# Side-chain substitutions in a minibinder against an elongation factor G-binding zinc-finger protein

The site posed a problem of mixed chemistry: a binder had to cover aromatic and aliphatic side chains on the target's strands while also accommodating the polar backbone of a loop and a group of charged helical residues. The target was a bacterial protein containing the C-terminal treble-clef zinc-finger domain of elongation factor G-binding proteins.

Target sequence: MEYEERELILELFPGTSPDLLPIGEILYYRDEEGRVVILEKGPPELKLVLEPLPGSPATPQVCEACHRHLSGQAAGFFRHTVGGDPRHLRYLVLCQDTARCASHAPPGRLREILLRGILS

Starting 63-residue minibinder: MEEEFEVPVPDGVIFRIVYFRNEYGIAYALVLDEEGIVEAFSDRNPDVVVRKFRRFIRRRRRQ

Modelled complex:
Amino acid sequence: MEYEERELILELFPGTSPDLLPIGEILYYRDEEGRVVILEKGPPELKLVLEPLPGSPATPQVCEACHRHLSGQAAGFFRHTVGGDPRHLRYLVLCQDTARCASHAPPGRLREILLRGILS
Amino acid sequence: MEEEFEVPVPDGVIFRIVYFRNEYGIAYALVLDEEGIVEAFSDRNPDVVVRKFRRFIRRRRRQ
């Protein structure tokens, strides 16, 4: 039987904040509705869902995950609520192609976006 | 923090403007119509964003 470090820490210190745990496996994909999902497998499981805004700008944009310069059509603007408050929205520019984006994103960057979105 | 306001232009079109700063402090002005994003202006200096936005609106009002 194997214990992962995250599981051991939570067993010993059940109130440990998610940002203090070692990074888990990160999934970064588009769901069937076109939303961007960042998910860290648990325990605990952490999930941020970002809603796309329709349309595209004429000008190039910079992806906040992979930092590449994108045509307006290759980029998307996405938003999520902060702390479950529907009046508090945060906007991000991200690649429309999450698979290619993930291959270029610096280590830990997707987790930073995830934690910033769920923890405040 | 984001801010929203509306700007009328010719032919009965009303743009909705969403202003925000990202986590790096870059200011954005998103221009949306009924179908979605038409344009996005960004810069570290908010005055530059306002200038780009004003230029965009001037062009639309001359048409």
């Amino acid at each position: 039987m194997e214990y992962e470090e995250r599981e051991l820490i939570l067993e010993l210190f059940p109130g440990t904040s998610p940002d203090l745990l070692p990074i888990g496996e990160i999934l970064y994909y588009r769901d069937e509705e076109g939303r961007v999902v960042i998910l860290e497998k648990g325990p605990p499981e952490l999930k941020l869902v970002l809603e796309p805004l329709p349309g595209s700008p004429a000008t190039p944009q910079v992806c906040e995950a992979c930092h590449r310069h994108l045509s307006g059509q290759a980029a998307g603007f996405f938003r999520h609520t902060v702390g479950g408050d529907p009046r508090h929205l945060r906007y991000l520019v991200l690649c429309q192609d999450t698979a290619r984006c993930a291959s270029h994103a610096p280590p830990g960057r997707l987790r930073e976006i995830l934690l910033r979105g769920i923890l405040s | 923090m984001e801010e929203e306001f509306e700007v009328p232009v010719p032919d009965g079109v009303i743009f909705r403007i969403v202003y925000f700063r990202n986590e790096y402090g870059i200011a954005y002005a998103l221009v949306l119509d009924e179908e979605g994003i038409v344009e996005a202006f960004s810069d570290r200096n908010p005055d530059v964003v306002v200038r780009k936005f004003r230029r965009f609106i001037r062009r639309r009002r001359r048409q």

All structures and effects on binding were computed from models of the complex, and none was measured. Each mutant was compared with the reference, the best design at that point, and its substitutions were kept only if it ranked higher. Residues belong to the binder unless identified as the target's.

## V18F

V18F was predicted to bind more weakly than the reference. Both valine and phenylalanine at this strand 2 position lay against target Y91. The larger ring found no additional partner, although the contacts alone did not explain the loss.

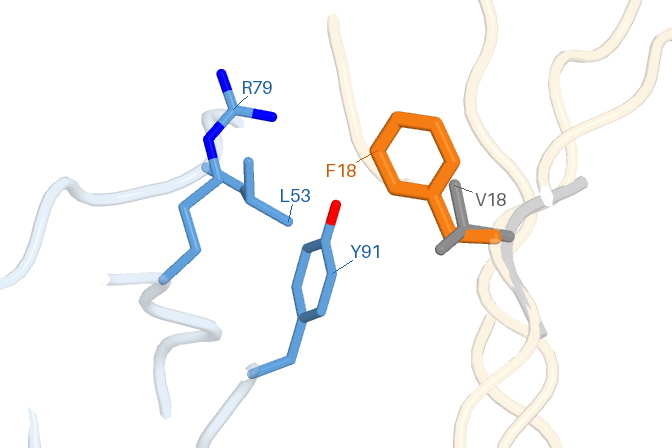
V18F is shown with the old side chain in gray, the new one in orange, and target L53, R79 and Y91 in blue. Here and below, any dashes link polar atoms that lie close in one sampled model; the description keeps to bonds found in a majority of the models.

## E39A

The E39A mutant's predicted affinity was maintained. On strand 4, glutamate had hydrogen-bonded to target T59 and the backbone of target A58, whereas alanine only grazed target P57. Those bonds apparently contributed little, perhaps because water could satisfy the same groups.

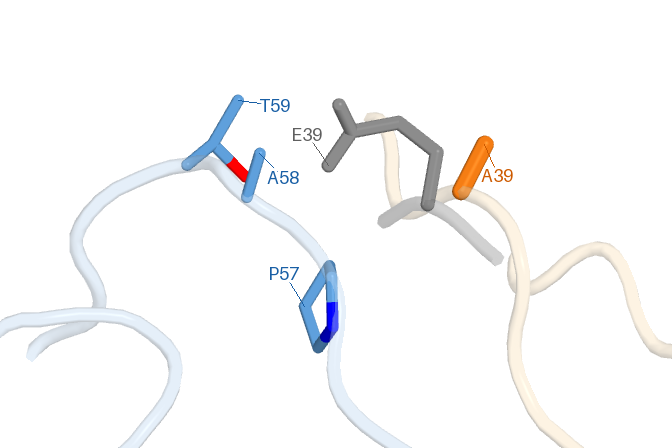
E39A is shown beside target P57, A58 and T59.

## I37L

The I37L substitution compromised modelled affinity. I37, on strand 4, contacted target L53, G55, S56, P57 and F77, and paired its backbone with those of target P54 and S56. Leucine lost the L53 contact and the S56 hydrogen bond. Because the two side chains are isomers, shape probably mattered: branching at the β-carbon suits an extended strand.

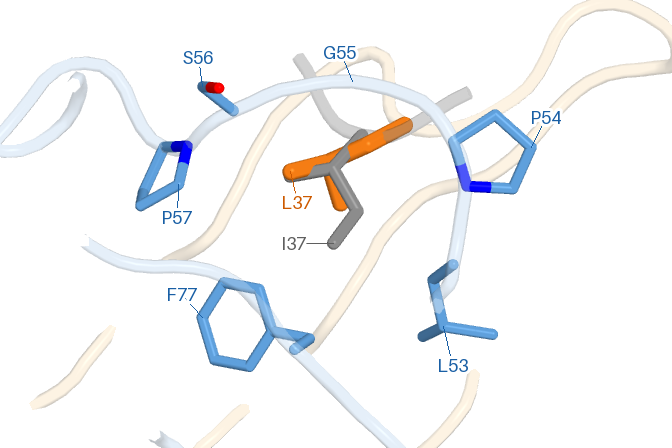
I37L is shown with target L53 through P57 and F77.

## A40I

Mutant A40I was classed as affinity-reducing in the predictions. Isoleucine kept this strand 4 position against target P57 and F77, but its backbone hydrogen bond to target T59 disappeared. Nearby I37 also left target L53 and G55, suggesting that the added bulk disturbed the strand's fit.

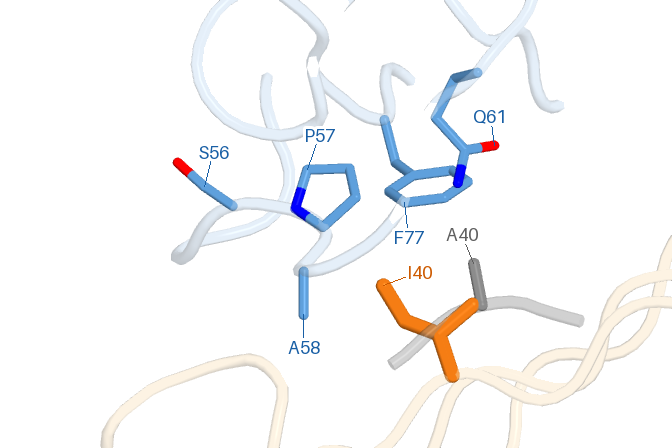
A40I is shown near target P57, Q61 and F77.

## E23K and E39R

E23K with E39R was predicted to make a far worse binder. Loop residue E23 had formed salt bridges with target R109 and R116; lysine lost both and placed a positive charge beside R109. Arginine at position 39 found no lasting partner. Charge reversal at position 23 was a plausible cause, but was not tested alone.

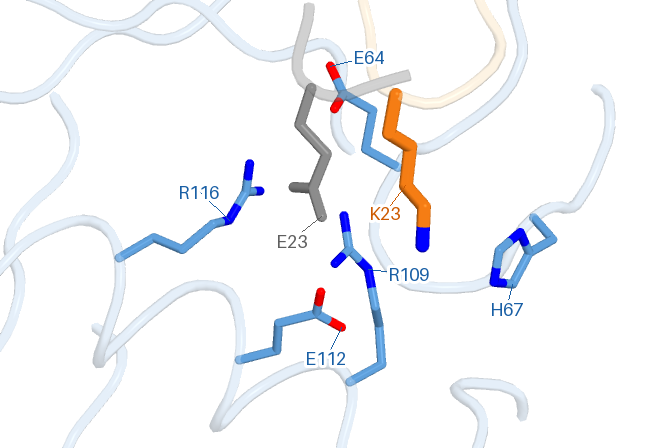
E23K is shown among target E64, H67, R109, E112 and R116.

## E2S, I37L, V38I and E39A

Against the reference, the combination of E2S, I37L, V38I and E39A gave weaker computed binding. S2, near the N-terminus, gained a hydrogen bond to the backbone of target L89. On strand 4, however, L37 retained only target P54 and F77, while I38 and A39 made no persistent contact. The loss was consistent with that of I37L alone.

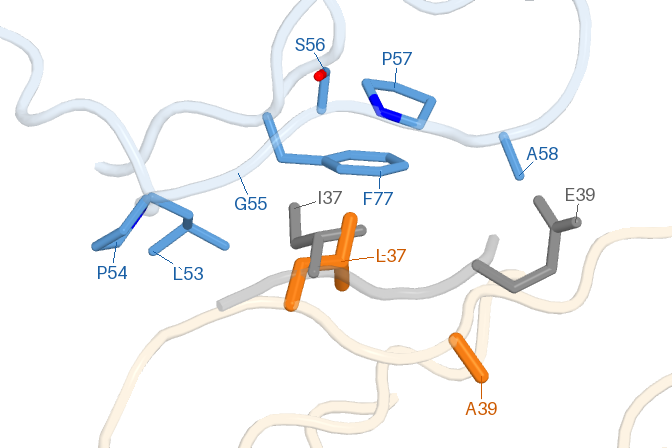
I37L and E39A are shown with target L53 through A58 and F77.

## I37V

The I37V mutant's modelled affinity was essentially unchanged. Valine gave up some packing, including that against target F77, but preserved contact with target L53 and P57 and both backbone hydrogen bonds. Set beside the leucine result, this suggested that β-branching mattered more than size.

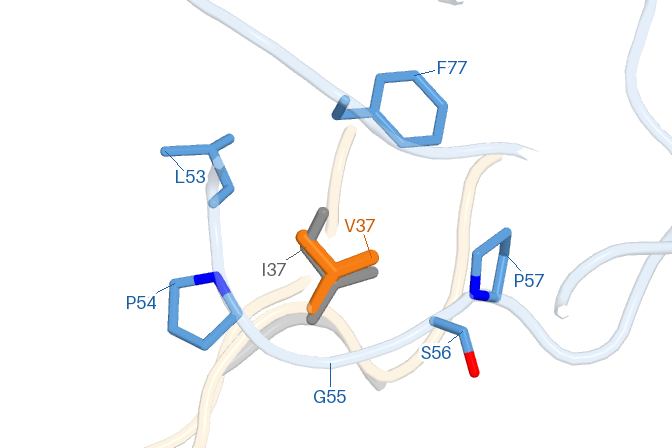
I37V is shown with target L53 through P57 and F77.

## N22H

The N22H substitution lowered predicted affinity. On strand 2, histidine kept asparagine's contact with target E64 and added a hydrogen bond to it. However, the binder shifted, separating E2 from target Y91 and F20 from target F77. The rearrangement may have cost more than the new bond supplied.

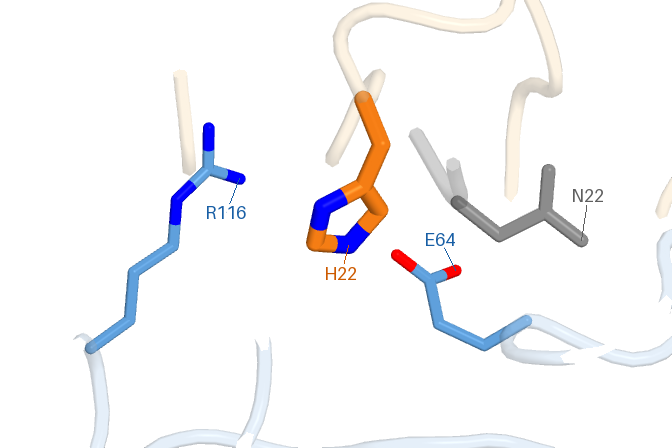
N22H is shown near target E64 and R116, with the old binder laid onto the new pose.

## E39A and A40V

The E39A and A40V pair was computed to be affinity-neutral. The hydrogen bonds to target A58 and T59 were lost, while V40 stayed against target P57 and F77. Since E39A alone had been neutral, position 40 seemed to tolerate valine better than the longer isoleucine.

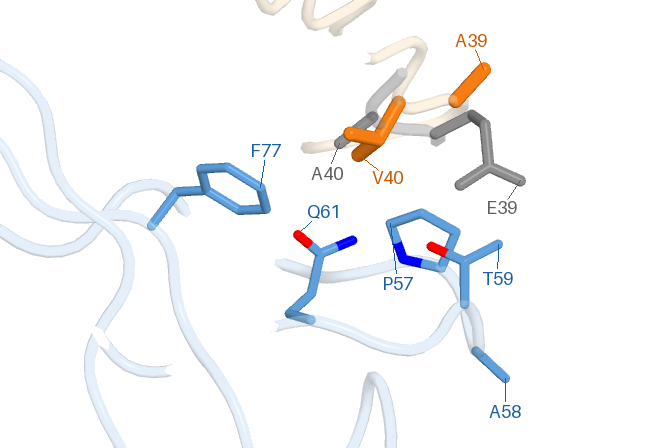
A40V and E39A are shown with target P57, A58, T59 and F77.

## E2R and Y24P

E2R with Y24P was expected to bind far worse. The mutant could not be placed reliably on the target, so its contacts were unknown. Previously, E2 had rested on target Y91, and loop residue Y24 had hydrogen-bonded to target H67 and R109. Proline lacks tyrosine's hydroxyl and restricts the backbone, but either substitution could have been responsible.

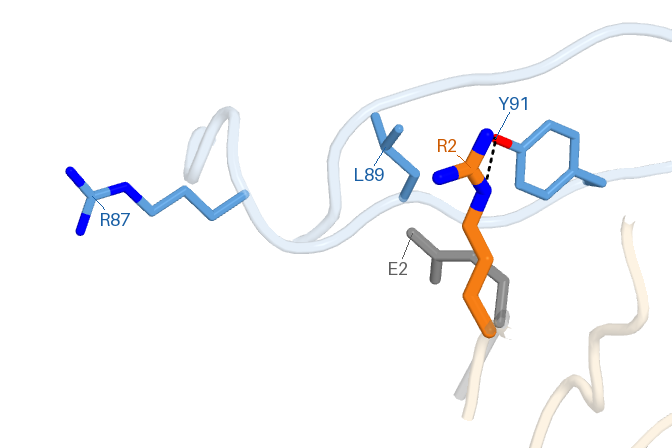
E2R is shown near target R87, L89 and Y91.

## F20Y

F20Y gave stronger predicted binding than the reference and was carried forward. On strand 2, phenylalanine had touched target F77 and Y91; tyrosine kept only Y91, which L30 now also reached. No hydrogen bond to the target appeared for the added hydroxyl, so the contacts did not clearly explain the gain.

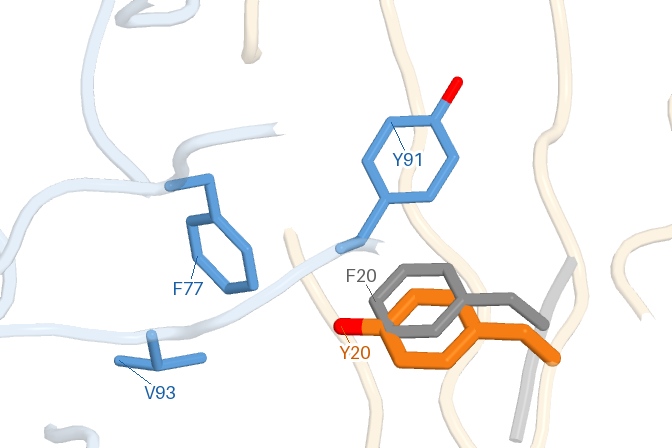
F20Y is shown with target F77, Y91 and V93.

## M1I, Y20F, Y24F and I37R

With M1I, Y20F, Y24F and I37R, computed affinity decreased sharply. No dependable binding arrangement emerged. The substitutions replaced the methionine touching target H88, reversed the preceding gain, removed the Y24 hydroxyl and put a charge where I37 had met target L53 and F77. Several could have been harmful, and their effects were inseparable.

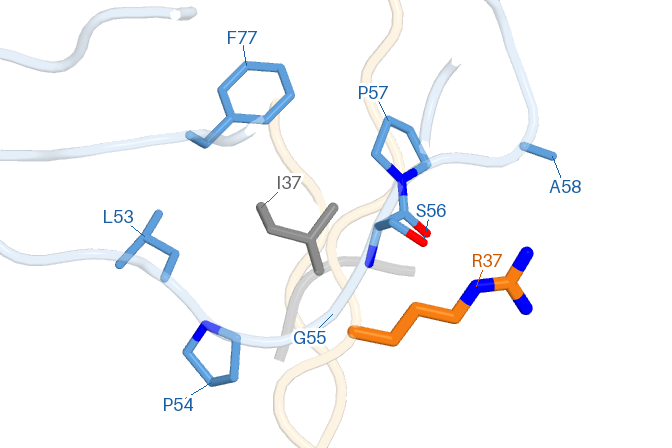
I37R is shown near target L53 through A58 and F77, with the mutant laid onto the earlier design's pose.

## E23M and I37V

Together, E23M and I37V spared predicted affinity. Methionine exchanged the salt bridges for packing against target E112, I113 and R116, and removed a negative charge from near target E64 and E112. These effects may have balanced. V37 again preserved both backbone hydrogen bonds.

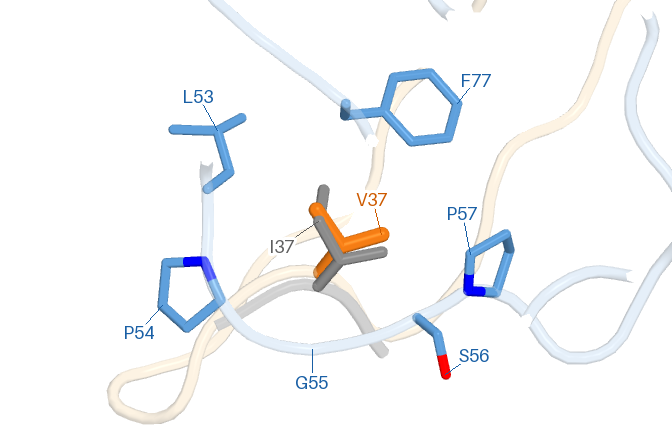
I37V is shown beside target L53 through P57 and F77.

## E39A in the Y20 background

E39A was again classed as neutral for modelled affinity. Alanine lost the hydrogen bonds to target A58 and T59 and only brushed target P57, supporting the inference that this glutamate was dispensable.

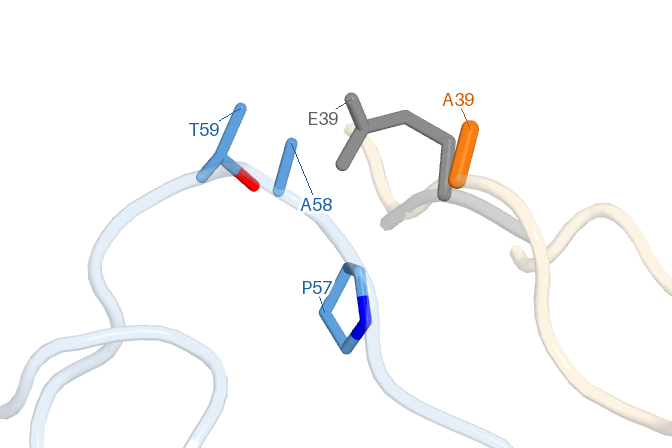
E39A is shown with target P57, A58 and T59.

## E2Y, Y20F, L32A and E39D

The mutant combining E2Y, Y20F, L32A and E39D was predicted to be a poorer binder. Y2 added contact with target L89, and D39 hydrogen-bonded to target A58 and T59, while A32 on strand 3 lost a marginal contact with target L53. Reverting Y20 may have outweighed the additions, although no substitution was isolated here.

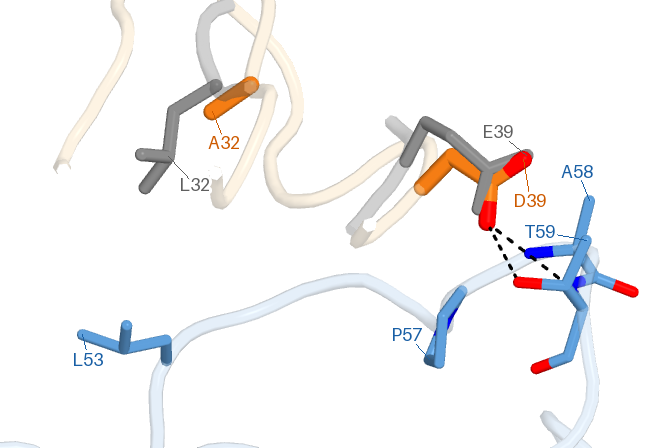
E39D and L32A are shown with target L53, P57, A58 and T59.

## E35N and A40V

E35N with A40V bound more strongly in the predictions and became the reference. Loop position 35 remained at the fringe of target P54 and G55. V40 lost the backbone hydrogen bond to target T59 but contacted target P57 as well as F77, and E4 gained a hydrogen bond to target Y91. Valine had appeared neutral earlier, so the gain could not be assigned to it alone.

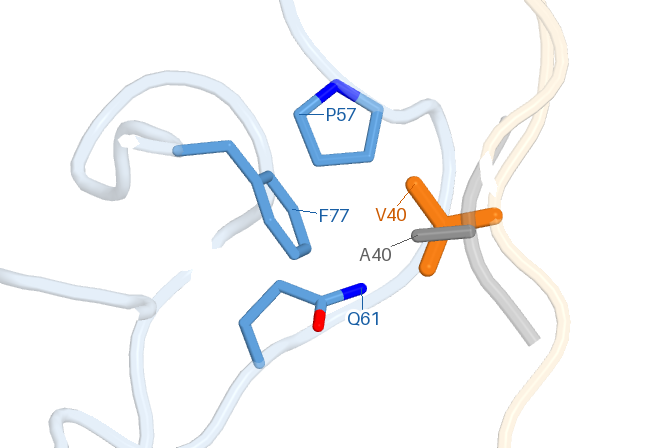
A40V is shown with target P57, Q61 and F77.

## E2P, P10G, L30I and E39A

With E2P, P10G, L30I and E39A, predicted affinity increased, and all four substitutions were carried forward. P2 reached target L89 in addition to Y91, and I30 on strand 3 reached target L53 in addition to F77. Positions 10 and 39 had no stable target contact in either design. Broader nonpolar packing was a plausible explanation, though individual contributions were unresolved.

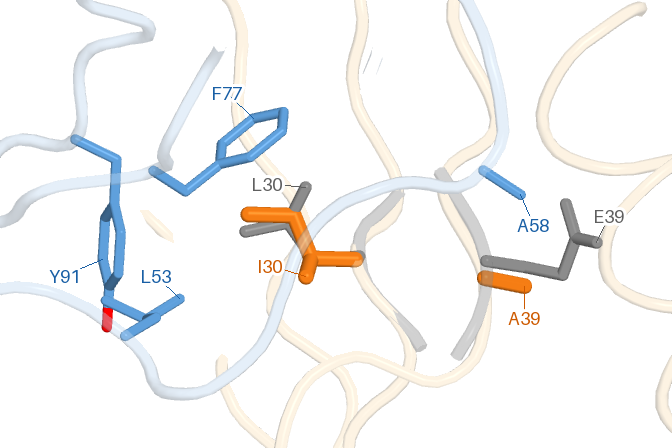
L30I and E39A are shown with target L53, A58, F77 and Y91.

## Y28Q and G36M

The Y28Q and G36M substitutions severely compromised computed affinity. Y28, on strand 3, had covered target F77 and V93. Glutamine kept F77 and hydrogen-bonded to target Q61 but lost V93, and Y24 lost its bond to target R109. Loop residue M36 settled against target P54. Removing the aromatic ring was the likelier cause, but replacing a flexible glycine could also have contributed.

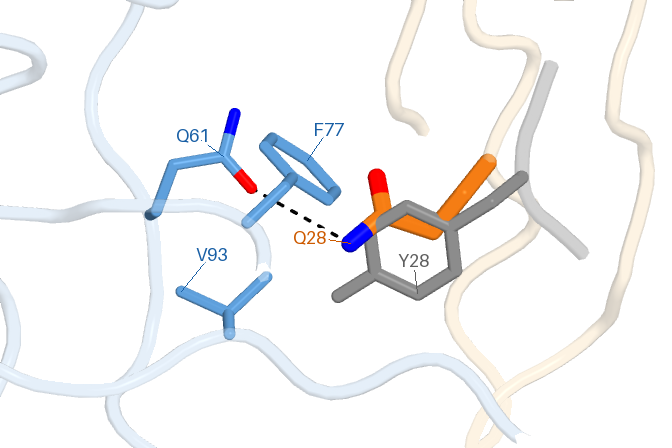
Y28Q is shown with target Q61, F77 and V93.

## V18I

V18I was predicted to be a neutral change and was not kept. Isoleucine contacted target Y91 as valine had, while I30 lost contact with target L53. Position 18 appeared to accept a slightly larger aliphatic side chain more readily than a ring.

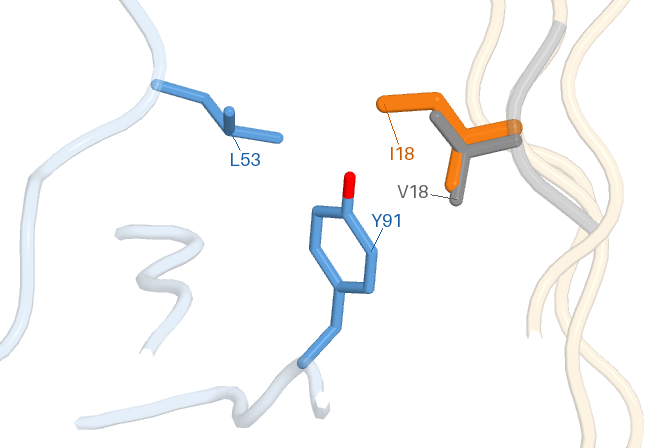
V18I is shown with target L53 and Y91.

## The final design and the target's preferences

The best design carried E2P, P10G, F20Y, L30I, E35N, E39A and A40V. It was predicted to bind far better than the starting design, with a confidently modelled interface.

Final sequence: MPEEFEVPVGDGVIFRIVYYRNEYGIAYAIVLDENGIVAVFSDRNPDVVVRKFRRFIRRRRRQ

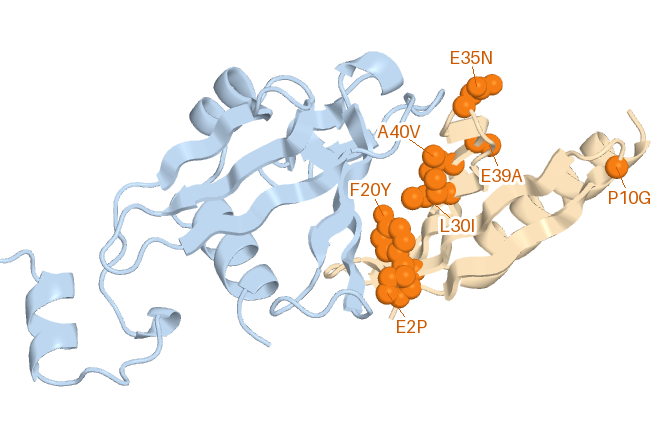
The final complex is shown with the target in pale blue, the binder in pale orange and side chains that differ from the start as orange spheres.

The predictions favored a largely nonpolar binding face. P2, V18 and Y20 gathered around target Y91, with E4 supplying a hydrogen bond, while Y28, I30, I37 and V40 surrounded target F77 and extended to target L53, P57 and V93. Tyrosine was preferred to phenylalanine at position 20, and an aromatic ring appeared useful at position 28. Compact β-branched residues suited positions 18 and 37, whereas support for P2, I30 and V40 came only from combined substitutions.

At the polar edge, the favored designs retained the hydrogen bonds from Y24 to target H67 and R109. Position 23, beside the target's arginines, accepted glutamate or methionine, and position 39 needed no polar side chain. The predictions argued against phenylalanine at 18, histidine at 22, leucine at 37 and isoleucine at 40. Less directly, they also argued against a positive charge at 23 or 37 and against replacing Y24 or Y28. An added hydrogen bond was no guarantee of better predicted binding when the surrounding packing was disturbed.